The target is a dinitrogenase iron-molybdenum cofactor biosynthesis domain-containing protein from Ruminiclostridium.

Target sequence: MGQRVAVASSDGVNIDLHFARASSFYIYDINEDGFEYIENRKQRAANKHDEDGFAGTLKLIEDCRSIIVGQIGMGALSFVNKKGFRVFEAPYSVSEVLKKFVEKNILKEG

Starting antibody Fv, numbered sequentially along each chain: VH: EVQLQQSGPELEKPGASVKISCMASGYDISRGIINWVKQSNGKSLEWIGNIVPLFDDTRYNQKFKDKATLTVDKSSSTAYMQLKSLTSEDSAVYYCARTNHLSWSYGAMDYWGQGTSVTVSS VL: DIVMTQSPATLSVTPGDRVSLSCRASQSIGNALHWYQQKSHESPRLLIKYADESGIPSRFSGSGSGSDFTLSINSVEPEDVGVYYCQNFYSLPYTFGSGTKLEIK

Co-folded model of the target and the binder:
Amino acid sequence: MGQRVAVASSDGVNIDLHFARASSFYIYDINEDGFEYIENRKQRAANKHDEDGFAGTLKLIEDCRSIIVGQIGMGALSFVNKKGFRVFEAPYSVSEVLKKFVEKNILKEG
Amino acid sequence: EVQLQQSGPELEKPGASVKISCMASGYDISRGIINWVKQSNGKSLEWIGNIVPLFDDTRYNQKFKDKATLTVDKSSSTAYMQLKSLTSEDSAVYYCARTNHLSWSYGAMDYWGQGTSVTVSS
Amino acid sequence: DIVMTQSPATLSVTPGDRVSLSCRASQSIGNALHWYQQKSHESPRLLIKYADESGIPSRFSGSGSGSDFTLSINSVEPEDVGVYYCQNFYSLPYTFGSGTKLEIK
Repeated sequence: MGQRVAVASSDGVNIDLHFARASSFYIYDINEDGFEYIENRKQRAANKHDEDGFAGTLKLIEDCRSIIVGQIGMGALSFVNKKGFRVFEAPYSVSEVLKKFVEKNILKEG
Repeated sequence: EVQLQQSGPELEKPGASVKISCMASGYDISRGIINWVKQSNGKSLEWIGNIVPLFDDTRYNQKFKDKATLTVDKSSSTAYMQLKSLTSEDSAVYYCARTNHLSWSYGAMDYWGQGTSVTVSS
Repeated sequence: DIVMTQSPATLSVTPGDRVSLSCRASQSIGNALHWYQQKSHESPRLLIKYADESGIPSRFSGSGSGSDFTLSINSVEPEDVGVYYCQNFYSLPYTFGSGTKLEIK
């Protein structure tokens, strides 16, 4: 069974966006065998560091269980965790991160 | 069940180097972070830095950037800290400690090694 | 670096007392604070996460946000003797307070 993941990236190559200002998410489905690119979702760049801005971003990716970002601040982290999302800071290549997540089964609970 | 087992006490001369090991068991070291903490005079705690084994990525407290080198051997589930150019100010107990998350923003050190005493003779 | 200031340095109490330990950050850190307990000849132990998550055992509780934080022990027991540290995790480097030593009269 797979899991849907949102990756905060400006170009789909590097995970380079801060959650609070992320204007672009690349969506993947991940399972034990690999990952598959689904689509790119975009929004206006948010300059707000408040719950309304965070909620808007989560609405964009509400079908995802995990979020991978380049950086996330403490306020946003608390908000996102309370909404039941898993958040990972991994400011590296998208393909490298996703490959390692599959190989080490990072998204599996436990 | 989760354990961090550190190498034993070190006694060294000024100018020498020492390498402290921290072997993780009871969990997959690639799913977390290993922090290193210095305790001076049995009380003062200072965060030295950490390593994220999954990505072979390190972060250092600027104070220790030129003193400590953090590495990991994932195949043996062992993290290492090398201290170079030892002086009496490096005499302390050194701990490794796990953060059970890949993000430094969680910050909690939930399991600690037993500590390694380093004594630098004057 | 964020400086964490703990007071008092030493707190002498009688078993059964309710006590409070103070930790102040040099800037606002929201709830980005953890508390640790270190007993004699032991490694530190994570006690309270995110400033106010309940400790184990439950007589330990935390409160505060921003720059002022308190660790409370509802009814001190002899086994609670040790040093208590607060830790900033708002930014790197993580920093610790100088500790409050709790001892029994």

All structures and changes in binding described here are computed, not measured.

## Step 1: heavy 54, 57, 59, 106

Judged against the starting design, heavy L54W, D57H, R59G and Y106R together confer greatly diminished predicted binding. Originally, heavy L54 nestles among target K100, F101, K104 and I106, while heavy D57 hydrogen-bonds to target Y92, R59 grazes it, and Y106 rests on target L77. The variant cannot be placed reliably, possibly because tryptophan crowds the leucine site.

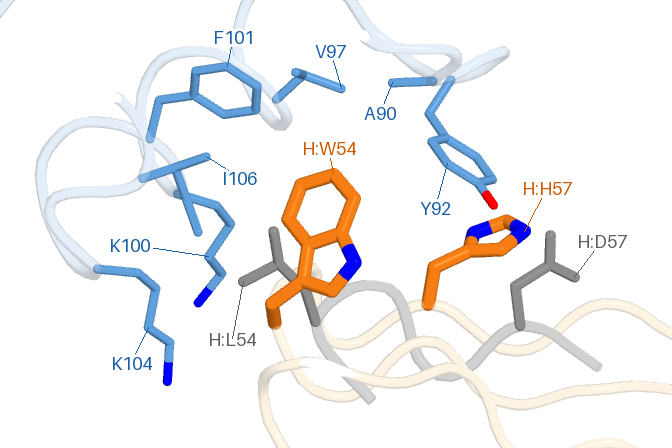
Heavy L54W and D57H near target Y92, K100, F101 and I106, with old side chains gray, new ones orange and target residues blue. Throughout, dashed lines are the polar contacts of just the one model drawn; the discussion ignores those that don't recur across predictions.

## Step 2: heavy 105, light 30

In the heavy S105P, light G30Y variant, predicted recognition of the target is better. Proline gives up serine's hydrogen bond to target E89 and only brushes target N81, while the new tyrosine grazes target S78. The pose shifts: heavy D28 gains a salt bridge to target K104, and heavy R31 no longer lies near the like-charged target R86. This repositioning may explain the gain. The variant becomes the working design.

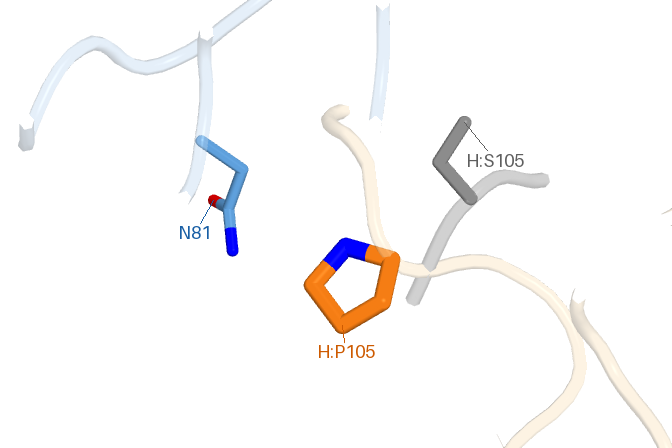
Heavy S105P beside target N81.

## Step 3: heavy 55, 102, light 89, 90

Next to the working design, the variant with heavy F55R and L102Y and light F89Y and Y90I is predicted to bind far worse. Heavy F55 had lain against target A90, Y92, V97 and K100, and heavy L102 against target F88 and I106; both light residues only skimmed target M74. No dependable pose remains. Arginine plausibly suits this largely nonpolar, lysine-edged surface poorly.

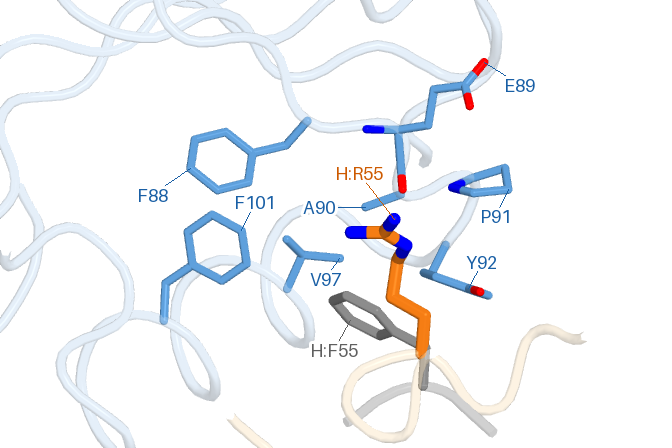
Heavy F55R near target A90, Y92 and V97.

## Step 4: heavy 55, 100

Heavy F55G with N100S is predicted to confer much weaker binding than the working design shows. Heavy N100 had only marginal contact with target G110, so losing the ring that covers target Y92 and V97 is the likelier cause. The variant's position is uncertain.

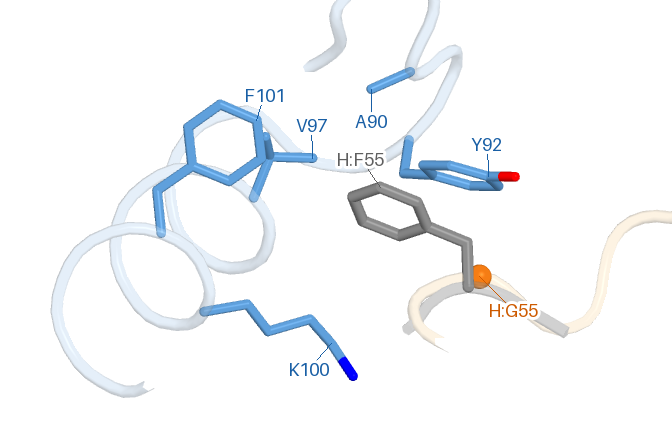
Heavy F55G near target Y92, V97 and K100.

## Step 5: heavy 102, 105, light 50

With heavy L102Y and P105A and light Y50S, modelled recognition is far poorer than in the working design. Heavy Y102 keeps leucine's contacts with target F88 and I106, heavy A105 meets target L77, and light 50 loses a faint contact with target N81. Heavy S103 leaves target F88, and heavy W104 loses its backbone hydrogen bond to target V87, suggesting a less well seated CDR-H3.

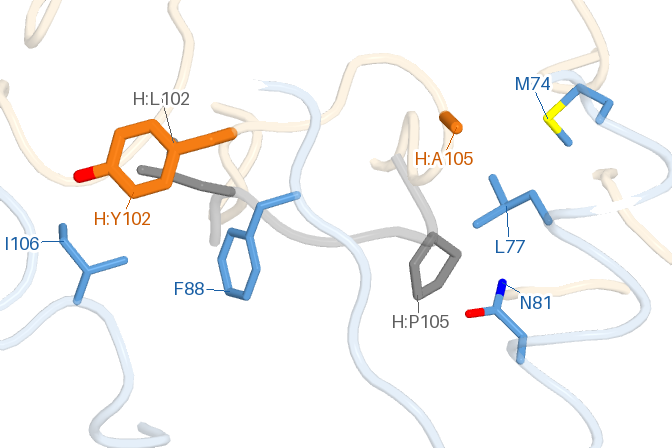
Heavy L102Y and P105A near target L77, F88 and I106.

## Step 6: heavy 103, 104

Next to the working design, the heavy S103N, W104Q variant is expected to bind worse. Heavy S103 had rested on target F88, and W104 had covered target L77 and bonded to the target V87 backbone. Both replacements make only glancing contacts, and the salt bridge to target K104 disappears. New contacts from heavy Y106 to target M74, L77 and E89 apparently do not compensate.

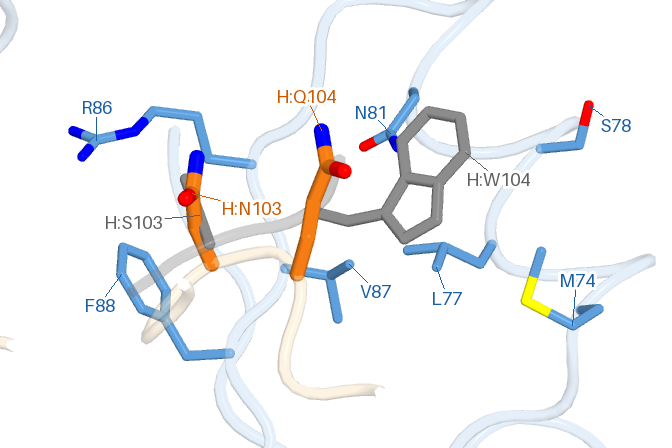
Heavy W104Q and S103N near target L77, N81, V87 and F88.

## Step 7: heavy 106, light 30, 50

Judged against the working design, heavy Y106D with light Y30R and Y50W confers sharply diminished predicted binding. The three tyrosines had only brushed target E89, S78 and N81, respectively, yet no trustworthy pose is found. Aspartate may be repelled by target E89, but such slight contacts leave the result largely unexplained.

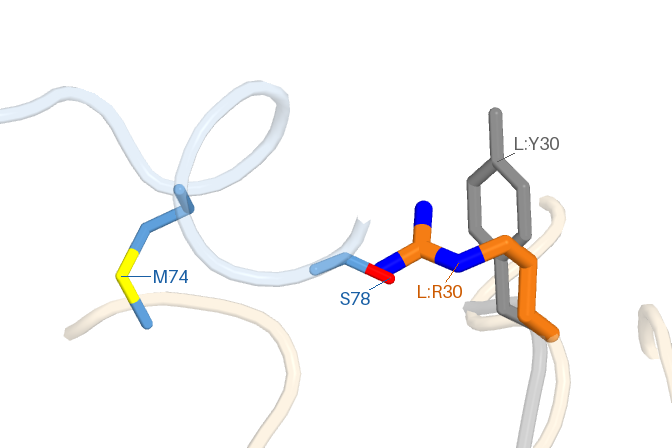
Light Y30R near target M74 and S78.

## Step 8: heavy 28, 30, 54, light 89

In the variant with heavy D28Q, S30K and L54G and light F89L, predicted recognition falls far below the working design's. Heavy D28 and S30 had both engaged target K104, so the mutations remove its acidic partner and put a positive charge nearby. Glycine also strips away leucine's packing on target K100, F101 and I106, whereas light F89 had scarcely reached target M74. The complex cannot be modelled reliably.

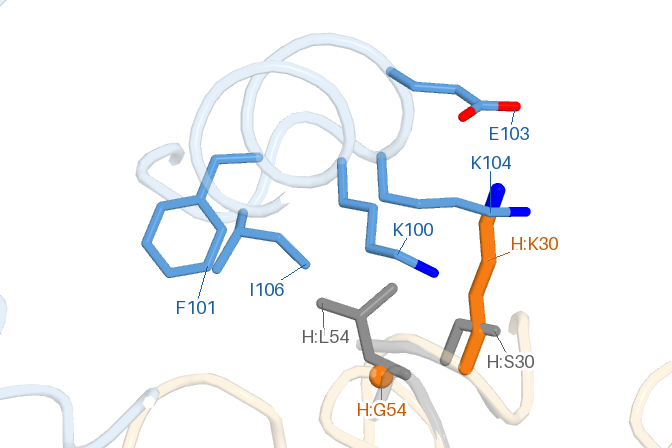
Heavy L54G and S30K near target K100, F101, K104 and I106.

## Step 9: heavy 30, 54, 102

The heavy S30F, L54P, L102Y variant is predicted to bind far worse than the working design. All three positions had touched the patch formed by target F88, F101, K104 and I106. No pose is well supported; proline may distort CDR-H2, whose backbone at 54 had bonded to target K100, and the added rings may crowd the patch.

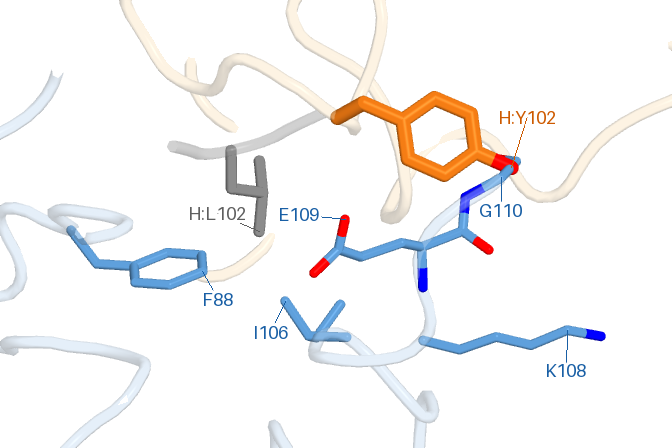
Heavy L102Y near target F88 and I106.

## Step 10: heavy 103, 105

Relative to the working design, heavy S103D and P105G confer diminished predicted binding. Aspartate loses serine's contact with target F88, and glycine just skims target V87. Heavy W104 loses its hold on target L77 and V87, although heavy Y106 reaches target L77 and light N31 bonds to target S78. A more flexible loop may be responsible.

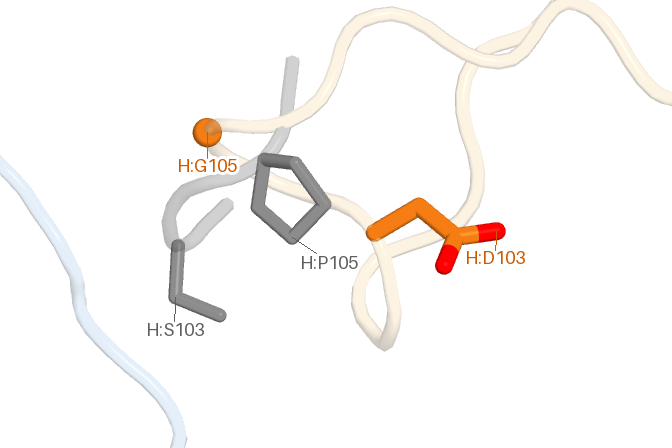
Heavy S103D and P105G, with no target residue near enough to draw.

## Step 11: heavy 103, 106, light 32, 90

With heavy S103N and Y106K and light A32G and Y90S, modelled recognition is better than in the working design. Where tyrosine merely grazed target E89, heavy K106 forms a salt bridge with it and lies along target M74 and L77, a plausible match for lysine's charged tip and nonpolar stem. Heavy N103 has no stable contact, and light G32 and S90 only brush target M74. Heavy P105 settles on target E89 and light Y30 on target M74, while heavy W104 leaves target L77 and V87 for F88 and F101. All four mutations are carried forward.

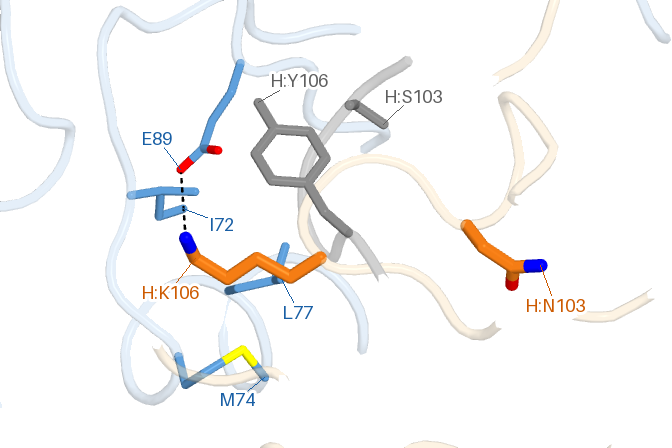
Heavy Y106K and S103N near target I72, M74, L77 and E89.

## Step 12: heavy 102, 104, light 89

Next to the working design, the variant with heavy L102S and W104Y and light F89A is predicted to bind better. Heavy 104 trades packing on target F88 and F101 for a hydrogen bond to target N81, and heavy 102 remains peripheral. Light 89 withdraws from target M74, which light S90 now contacts. Heavy K106 loses its salt bridge, but heavy P105 reaches target I72, so smaller neighbours may let the loop sit more snugly. This becomes the working design.

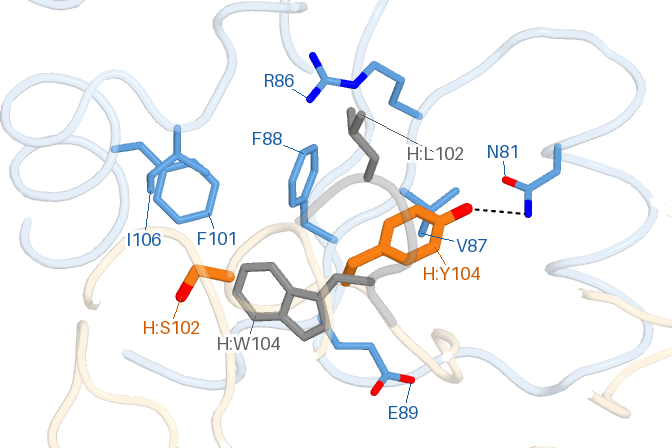
Heavy W104Y and L102S near target N81, F88 and F101.

## Step 13: heavy 52, 101, 105

Judged against the working design, heavy V52I, H101I and P105G confer diminished predicted binding. The isoleucines make only slight contacts, 52 with target Y92 and 101 with target F88 and I106. Proline had nested among target I72, L77, V87, F88 and E89, and glycine keeps none of this, which probably outweighs the packing gained elsewhere.

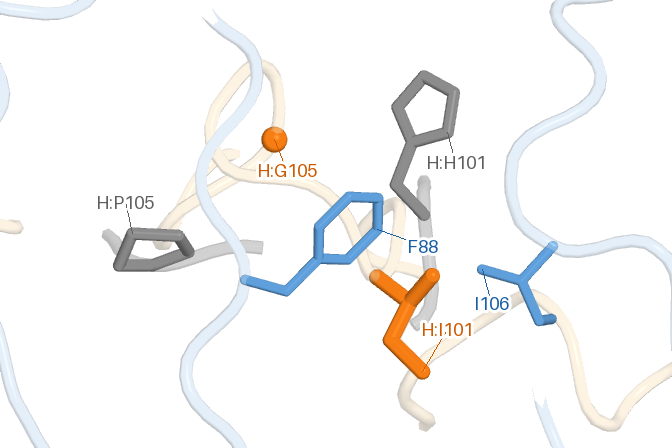
Heavy P105G and H101I, with target F88 and I106.

## Step 14: heavy 31, 102, 105, 106

In the heavy R31Q, S102L, P105L, K106N variant, predicted recognition is far poorer than in the working design. The pose shifts, and heavy Q31 loses arginine's hydrogen bonds to the backbone of target K104 and N105. Heavy L105 leaves the proline site for target G73, and heavy N106 abandons lysine's contacts along target I72, G73, M74 and L77. Packing of heavy L102 on target F88 and F101 seems insufficient to offset this.

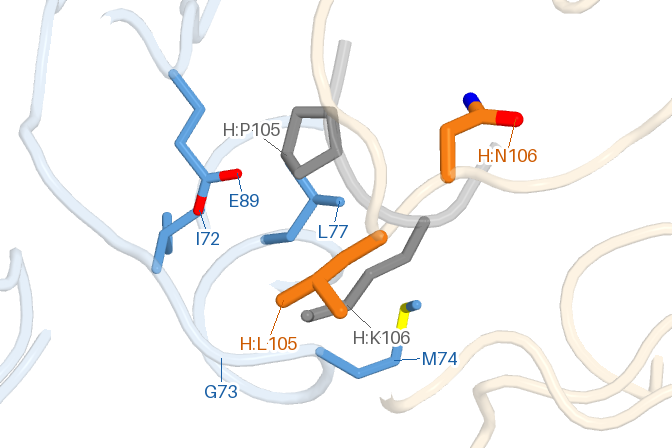
Heavy P105L and K106N near target I72, G73, M74 and L77.

## Step 15: heavy 30, 54, 104, 105

Next to the working design, the heavy S30K, L54M, Y104L, P105Y variant is expected to bind far worse. Its pose is unresolved. Lysine again replaces a neighbour of target K104, methionine alters the packing against target F101, leucine cannot make tyrosine's hydrogen bond to target N81, and tyrosine may overfill the proline site.

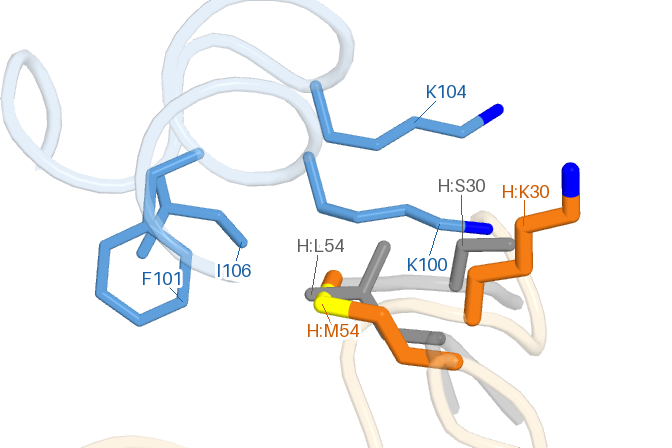
Heavy L54M and S30K near target K100, F101, K104 and I106.

## Step 16: heavy 55, 103, 105

Compared with the working design, heavy F55L, N103T and P105A confer greatly diminished predicted binding. Heavy F55 had spanned target Y92, E96, V97, K100 and F101, and heavy N103 had bonded to the target E89 backbone through both its main chain and side chain. No reliable pose emerges, perhaps because leucine and alanine underfill their sites.

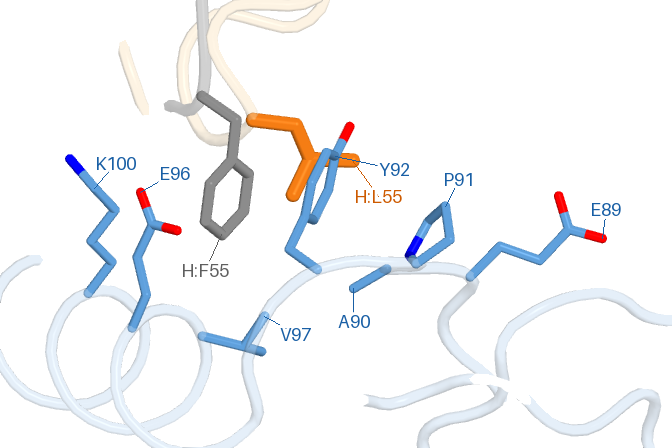
Heavy F55L near target Y92, E96, V97 and K100.

## What the predictions favor

The best design comes from step 12 and is predicted to bind far better than the start, with a confidently modelled interface. It carries heavy L102S, S103N, W104Y, S105P and Y106K, and light G30Y, A32G, F89A and Y90S.

Final sequence: VH: EVQLQQSGPELEKPGASVKISCMASGYDISRGIINWVKQSNGKSLEWIGNIVPLFDDTRYNQKFKDKATLTVDKSSSTAYMQLKSLTSEDSAVYYCARTNHSNYPKGAMDYWGQGTSVTVSS VL: DIVMTQSPATLSVTPGDRVSLSCRASQSIYNGLHWYQQKSHESPRLLIKYADESGIPSRFSGSGSGSDFTLSINSVEPEDVGVYYCQNASSLPYTFGSGTKLEIK

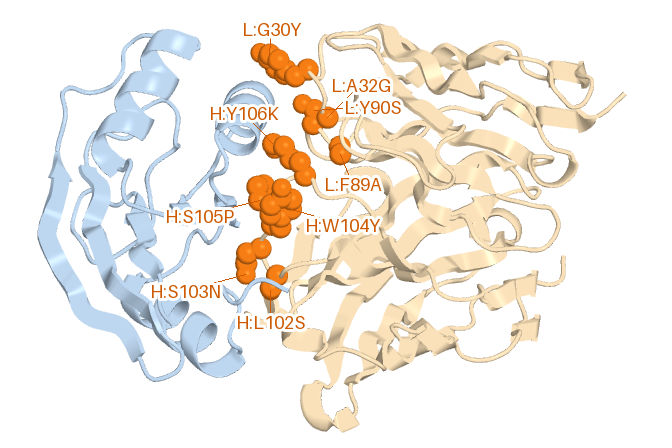
The final complex, with the target pale blue, the antibody pale orange and mutated side chains as orange spheres.

Because mutations always came in groups, individual preferences are inferences. The predictions favor leucine at heavy 54 and phenylalanine at heavy 55, covering target Y92, V97, K100, F101 and I106; every variant altering either lacks a reliable pose. Around them, they favor acidic heavy D28 and small heavy S30 beside target K104, heavy R31 bonding to the nearby target backbone, and heavy D57 bonding to target Y92.

In CDR-H3, they favor compact, rigid proline at 105 among target I72, L77, V87 and F88, flanked by hydrogen-bonding N103 and Y104 for target E89 and N81. Lysine at heavy 106 appears to offer reach and packing along target I72 to L77 more than charge pairing. Light Y30, Y50 and S90 gather around target M74, and light N31 bonds to target S78.

The predictions argue against replacing heavy L54, F55 or P105, even conservatively, and more tentatively against positive charge near target K104 or tyrosine at heavy 102.